Researcher: The target is a toxin from Pseudomonadota, possibly a single domain of it: MRELVKRPRARQDLKDIWRYGFETWGETQADHYLAELDAGMALLREHPALGKARDELRPGYRCLQINEHLVYYLVTPSVIRIVRVLHVRMDPDRHSLSEKNGR

The starting nanobody, numbered sequentially along its chain, is: QVQLQESGGGLVQAGGSLRLSCAASGRTSEILMNGWFRQAPGKEREFVAAIGSLGGSTNYADSVKGRFTISRDNAKNTVYLQMNSLKPEDTAVYYCAAVAKEDNPPFEIYWGQGTQVTVSS

Backbone model:
């Protein structure tokens, strides 16, 4: 089973999502929203191909939608690498997926 | 803890339909996502479909998209897999899964015992 690893930018994305949720709905709902994101990402360890292929953005990229967010990730033999977590209305080309290398 | 029980498997001719059910019991309020997986003899377990606890977020394997539908009845703590236009390639043991919130580790994946689906040509 592959290890699930989050890039620094993806970890920041999750913090920003939580902060927005806290400011909008309060702590309980923000925590639940993050828990669903985390559960969906955990399921990627069982099935790395759960998300749709997005090779047109970058070769090997996949995308899993959970609620209103898209989890962008890569699959290697040993890891599932979470690259970004963006709102469905955000343009992935404008939110640099190349930051995956800066881990 | 969460316990899962599948039902609805059986023998069906190609082109036919089956509906699988997965009843959950125990700490079902901790379930965040449910899924269906399948395993044919001599092959690795593969993903079929997944649904979030609120029922709005669904994902399907390409091989079943358009033919299978996952759904959830929260009042019954039951997840369904409606399988239409069945093919011999769909023959497998079907497992339901639940990803539940836990304290340590922070998530646990629970599995049912499986239900056999056999599609004859």
């Amino acid at each position: 089973m592959r290890e699930l690893v989050k890039r620094p930018r993806a970890r920041q994305d999750l913090k920003d999502i939580w902060r927005y949720g806290f400011e909008t709905w309060g702590e309980t709902q923000a925590d639940h929203y993050l828990a669903e994101l985390d559960a969906g990402m955990a399921l990627l360890r069982e099935h790395p191909a759960l998300g749709k292929a997005r090779d047109e953005l970058r070769p090997g990229y996949r995308c899993l939608q959970i609620n209103e967010h898209l989890v962008y990730y890569l699959v290697t033999p040993s890891v599932i690498r979470i690259v970004r977590v963006l709102h469905v209305r955000m343009d992935p080309d404008r939110h640099s997926l190349s930051e995956k290398n800066g881990r | 803890q969460v316990q899962l029980q599948e039902s609805g498997g059986g023998l069906v001719q190609a082109g036919g339909s089956l509906r699988l059910s997965c009843a959950a019991s125990g700490r079902t309020s901790e379930i965040l996502m449910n899924g269906w997986f399948r395993q044919a003899p001599g092959k690795e377990r593969e993903f079929v479909a997944a649904i979030g606890s609120l029922g709005g977020s669904t994902n399907y394997a390409d091989s079943v998209k358009g033919r299978f539908t996952i759904s959830r009845d929260n009042a019954k703590n039951t997840v369904y897999l409606q399988m239409n236009s069945l093919k011999p390639e769909d023959t497998a043991v079907y497992y339901c899964a639940a990803v539940a919130k836990e304290d340590n580790p922070p998530f646990e994946i629970y599995w049912g015992q499986g239900t056999q689906v056999t599609v004859s040509s």

Modeller: Every structure and outcome here is computed by a structural model, so the effects are plausible but unverified by measurement.

Researcher: What does V99E in the binder's CDR3 do?

Modeller: It is predicted to diminish binding. A small hydrophobic side chain becomes an acidic one, but neither version has a reliable position on the target, so contacts cannot explain why. The starting design remains the parent sequence.

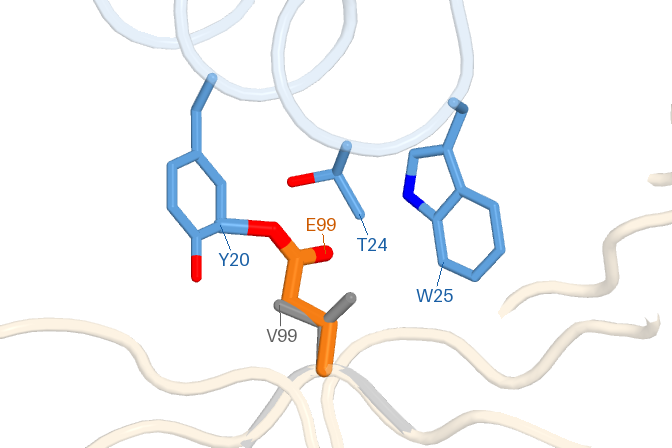
V99E near target Y20, T24 and W25, with the old binder overlaid on the new pose, the old side chain gray, the new one orange and target residues blue. Only one of the repeated predictions is pictured each time, with dashes for its possible hydrogen bonds; the discussion ignores those that don't recur across predictions.

Researcher: What about S57L with N59D, both in CDR2?

Modeller: This mutant is predicted to bind more weakly, and neither mutation is kept. It adds hydrophobic bulk and a negative charge together, and with its placement still uncertain, neither can be singled out.

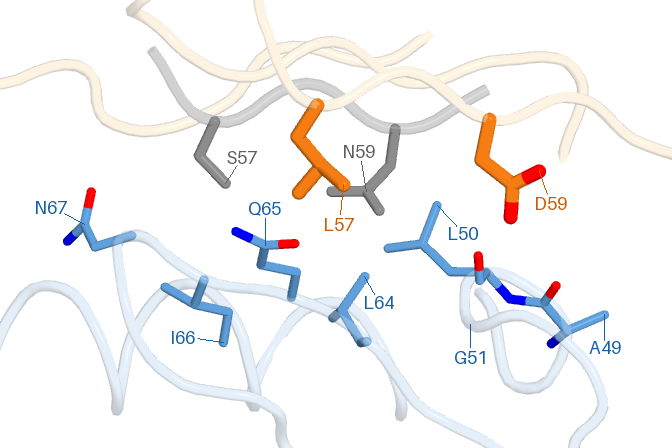
S57L and N59D with target L50, Q65, I66 and N67.

Researcher: And S57Y alone?

Modeller: Predicted binding is essentially unchanged. The aromatic ring leaves the binder without a clear docking site, and the parent sequence keeps its serine.

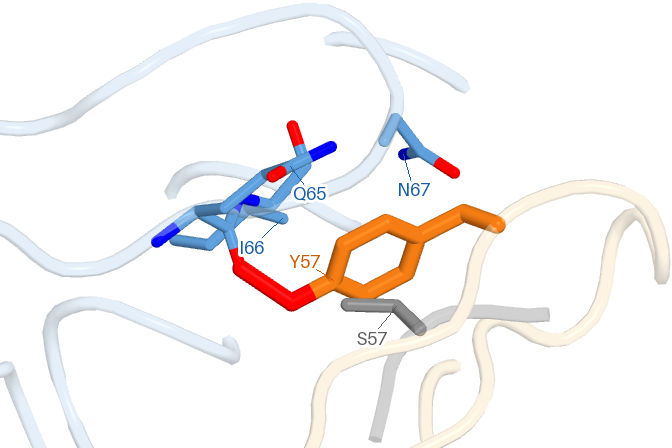
S57Y with target Q65, I66 and N67.

Researcher: How does S53N, also in CDR2, fare?

Modeller: It is predicted to leave binding about the same and is not adopted. An amide replaces a hydroxyl, but with neither version convincingly docked, this says little about what the position needs.

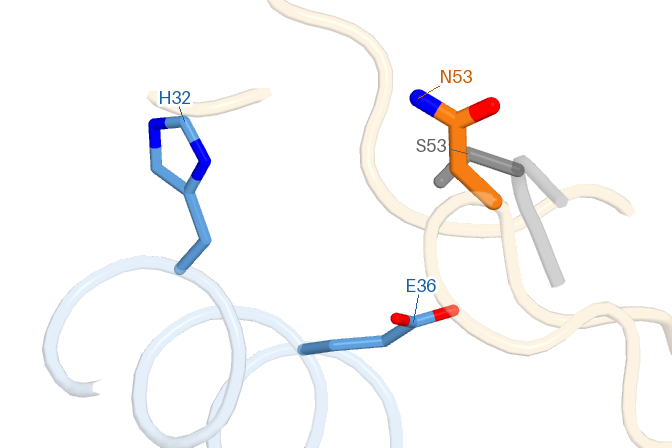
S53N with target H32 and E36.

Researcher: What happens with I109Q in CDR3?

Modeller: The mutation is predicted to destabilize the complex, so isoleucine stays. Losing a hydrophobic side chain may matter, though both placements are too doubtful to identify a lost contact.

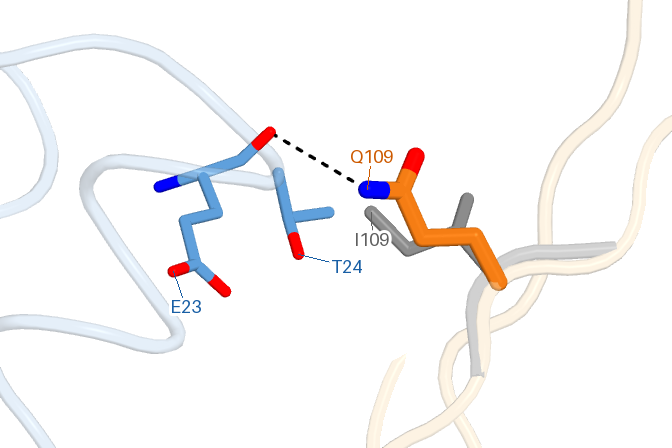
I109Q near target E23 and T24, with the old binder overlaid on the new pose.

Researcher: And L54F in CDR2?

Modeller: It is predicted to boost binding, and this mutant becomes the parent sequence. The binder now has a well-defined position. F54 rests against H32 and E36 on a target helix, and its backbone hydrogen-bonds to E36. The broad, flat ring probably anchors the loop better than leucine can.

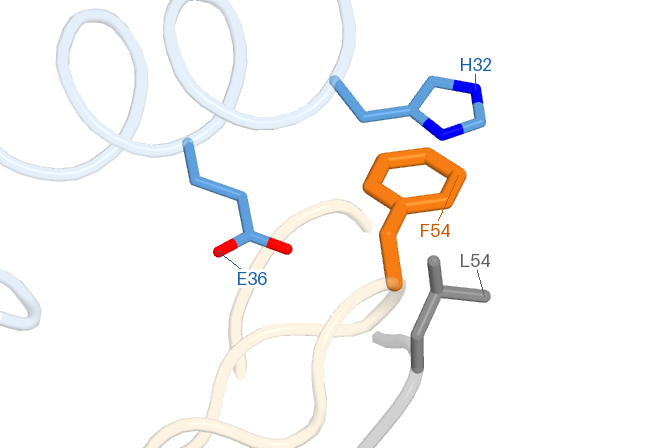
L54F with target H32 and E36, with the old binder overlaid on the new pose.

Researcher: From there, what do F54Q and N59D do together?

Modeller: They are predicted to diminish binding sharply and are discarded. In the parent sequence, F54 lies on target H32 and E36, and N59 on Q65 in a target strand. The mutant has no dependable placement. Either the missing ring or the added charge could be responsible.

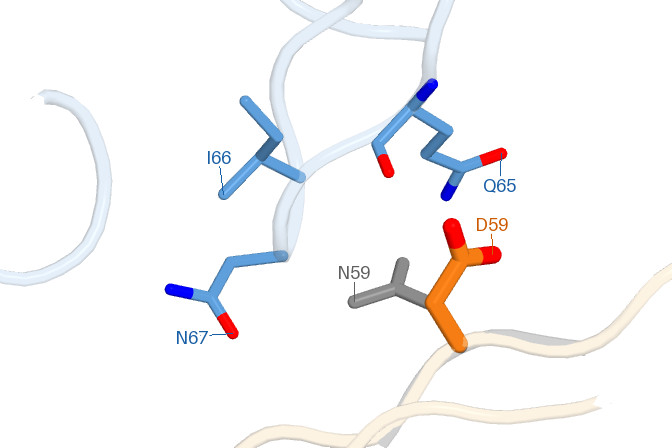
N59D with target Q65, I66 and N67, with the mutant overlaid on the parent sequence's pose.

Researcher: What about F54I with G55D?

Modeller: This mutant is predicted to bind far more weakly, so the parent sequence stands. The defined binding position disappears. Isoleucine is hydrophobic but lacks the flat face that meets target H32. G55 only grazes target E36, and an aspartate there might repel that glutamate.

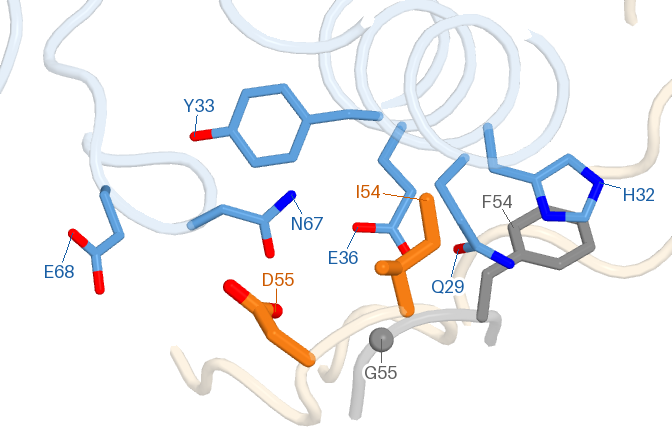
F54I and G55D with target H32, Y33, E36 and N67.

Researcher: And S57P with I109R?

Modeller: The pair is predicted to destabilize the complex severely and is dropped. Binder S57 sits against target N67, and I109 against target L43 and E46, but the mutant no longer docks reliably. Proline may distort CDR2, or arginine may suit L43 poorly despite the acidic E46 nearby.

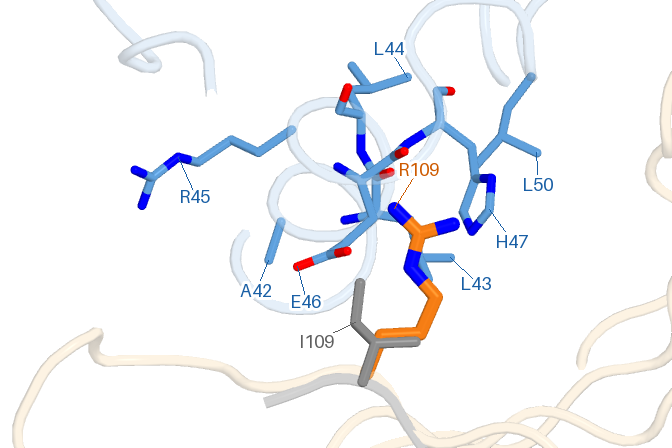
I109R with target L43, E46 and H47, with the mutant overlaid on the parent sequence's pose.

Researcher: What does G55N do by itself?

Modeller: It is predicted to boost binding greatly and joins the parent sequence. Where glycine brushes target E36, asparagine only brushes target N67, which hardly explains the gain. Elsewhere, binder S53 gains hydrogen bonds to target H32 and E36, and binder M33 meets target A39, while the F54 ring comes off E36. The benefit may be indirect, through a better-seated CDR2.

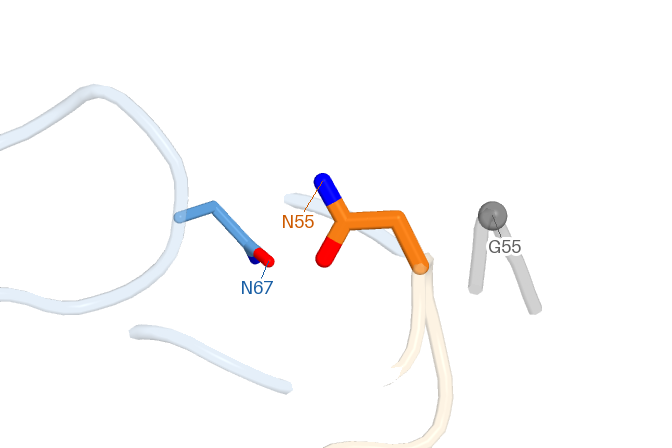
G55N with target N67.

Researcher: How about V99I with I109W in CDR3?

Modeller: This mutant is predicted to bind more tightly, and both mutations carry forward. On the target, V99 touches A39 and L43, whereas I99 touches just A39. I109 touches L43 and E46, whereas W109 touches just L43. Larger nonpolar side chains may cover this hydrophobic patch better. Binder K65 also no longer sits close to target K52, perhaps easing repulsion. Neither mutation can be credited alone.

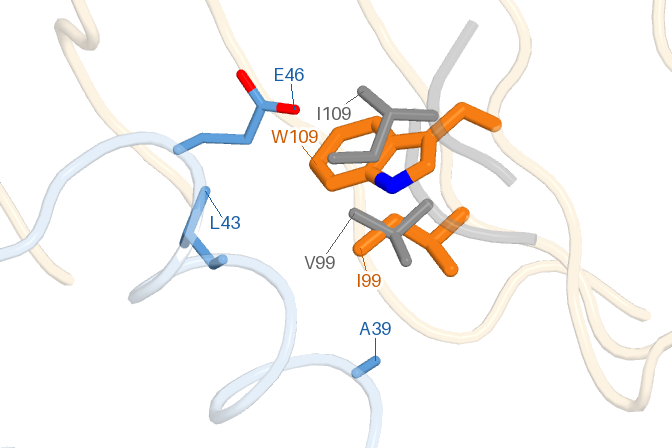
V99I and I109W with target A39, L43 and E46.

Researcher: What is the effect of S53H with F54I?

Modeller: They are predicted to diminish binding drastically, and neither is retained. In the current parent sequence, S53 hydrogen-bonds to target H32 and E36, while F54 nestles among target W25, Q29, H32 and Y33. The mutant lacks a credible placement. Histidine may crowd the serine's space, and isoleucine may fit that largely aromatic site poorly.

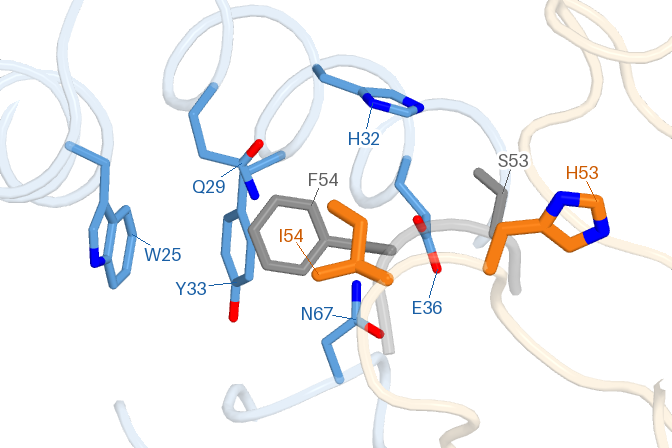
S53H and F54I with target W25, Q29, H32, Y33 and E36.

Researcher: And S53R with N55D?

Modeller: Much weaker binding is predicted, leaving the parent sequence as it is. Docking becomes uncertain even with F54 present. Arginine could in principle pair with target E36, but may be too long to replace serine's hydrogen bonds. Aspartate, replacing the asparagine beside target N67, also brings negative charge near an acidic surface.

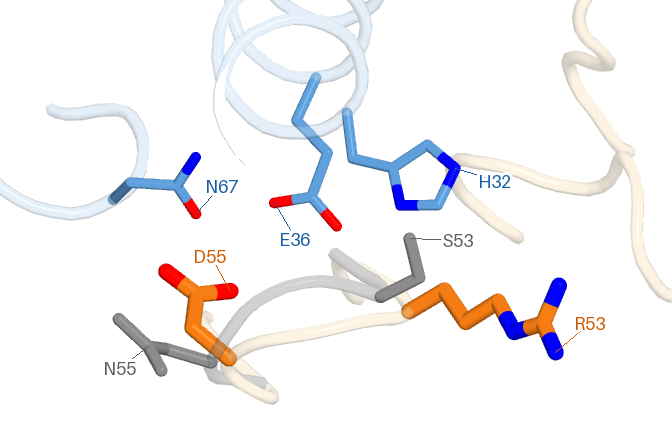
S53R and N55D with target H32, E36 and N67.

Researcher: What about glutamine at both positions, S53Q and F54Q?

Modeller: This is predicted to destabilize the complex greatly and is set aside. The mutant has no trustworthy position on the target. Glutamine can hydrogen-bond, but probably reproduces neither serine's short reach to target H32 and E36 nor the ring's fit against target W25 and Y33.

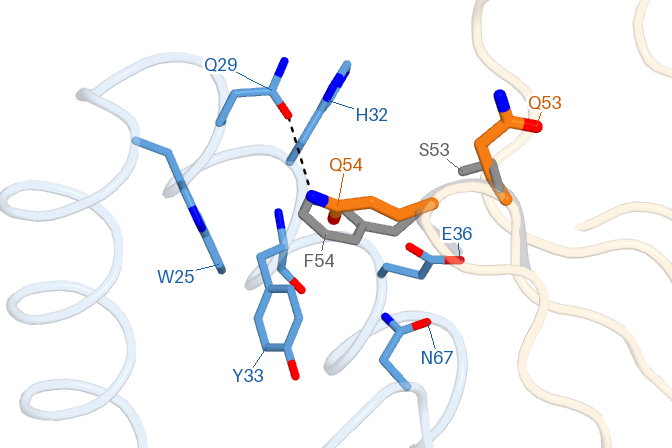
S53Q and F54Q with target W25, Q29, H32, Y33 and E36.

Researcher: How do L32Q in CDR1 and S53N fare together?

Modeller: The mutant is predicted to bind more weakly and is not kept. Binder L32 covers target A35 and A39, but Q32 reaches only A39. N53 keeps the backbone hydrogen bond to target E36 but loses serine's side-chain bonds to H32 and E36. Binder F54 regains contact with E36 and N55 hydrogen-bonds to target N67, apparently without compensating. S53N may look harmless in the starting design only because that design has no settled interface to disturb.

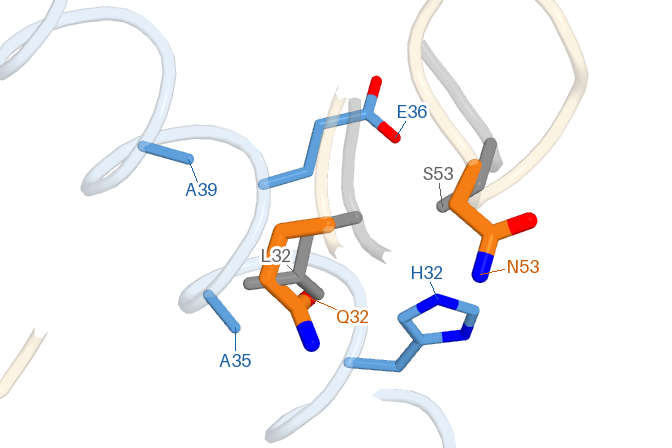
L32Q and S53N with target H32, A35, E36 and A39.

Researcher: And N55S alone?

Modeller: It is predicted to diminish binding, so asparagine stays. Serine makes more direct contact, hydrogen-bonding to target E36 through both backbone and side chain and leaning on target N67. However, binder S53 loses its bond to target H32 and its backbone bond to E36, and binder M33 leaves target A39. This again suggests that position 55 matters through how it seats its neighbors.

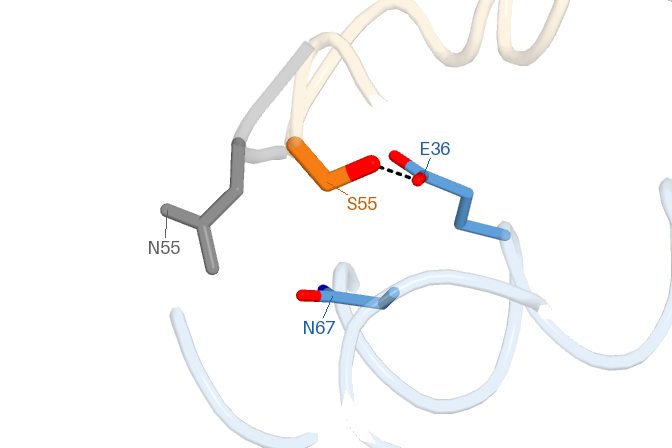
N55S with target E36 and N67.

Researcher: What do M33I in CDR1 and F107I in CDR3 do?

Modeller: Together they are predicted to stabilize the complex, and both enter the parent sequence. M33 touches only target A39, whereas I33 fits against E36, A39 and L43. F107 lies on target D38, whereas I107 only skims D38, A39 and A42. Binder I99 also gains contact with target L43. Closer packing along the helix is a plausible cause, though the mutations' shares cannot be separated.

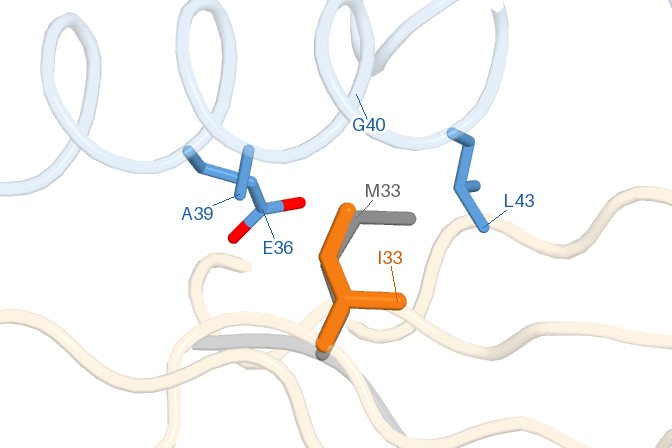
M33I with target E36, A39, G40 and L43.

Researcher: What about S29D with E30R in CDR1?

Modeller: Predicted binding hardly changes, and the pair is not adopted. Neither position touches the target consistently, before or after, which probably explains the tolerance. Elsewhere, binder S57 trades packing on target N67 for another hydrogen bond to it, N59 loses its bond to the backbone of target Q65, and I33 slips off target L43.

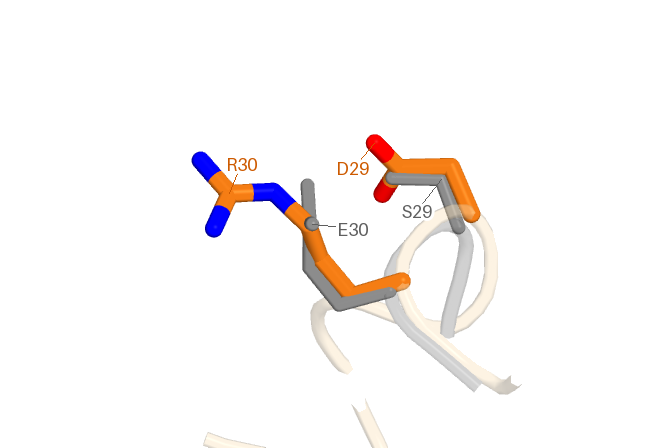
S29D and E30R, with no target residue close enough to be drawn.

Researcher: Which design is best overall?

Modeller: The one carrying M33I, L54F, G55N, V99I, F107I and I109W. It is predicted to bind far more tightly than the starting design, with a confidently modelled interface. Its sequence is: QVQLQESGGGLVQAGGSLRLSCAASGRTSEILINGWFRQAPGKEREFVAAIGSFNGSTNYADSVKGRFTISRDNAKNTVYLQMNSLKPEDTAVYYCAAIAKEDNPPIEWYWGQGTQVTVSS

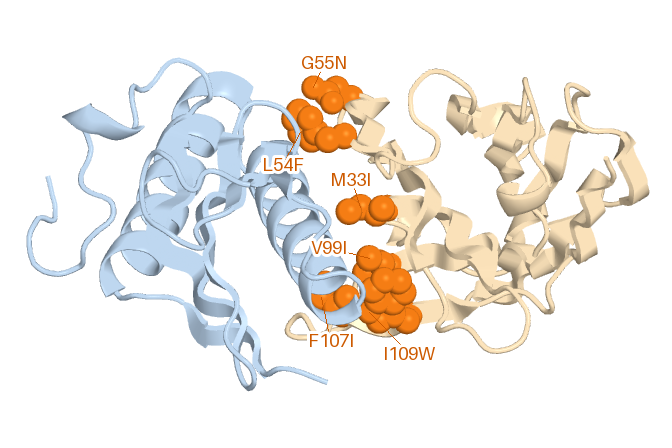
The final complex, with the target pale blue, the binder pale orange and side chains that differ from the start as orange spheres.

Researcher: What does this target want from a binder?

Modeller: The predictions favor an aromatic ring at binder position 54, set among target W25, Q29, H32 and Y33. Beside it they favor a small serine at 53, hydrogen-bonding to target H32 and E36, and asparagine at 55, seemingly to seat the loop. Polar S57 and N59 on the binder hydrogen-bond to the target backbone at N67 and Q65.

Along the target helix, they favor nonpolar cover. Binder L32, I33 and I99 surround target A39, W109 lies on target L43 and E46, and framework F47 meets target L43, H47 and L50.

They disfavor polar or charged replacements at binder positions 32, 99 and 109, larger side chains at 53, loss of the ring at 54, proline at 57 and aspartate at 55 or 59. Most of these warnings come from paired mutations or uncertain placements, so individual blame is tentative. An added hydrogen bond is also best avoided when it costs neighboring residues their contacts.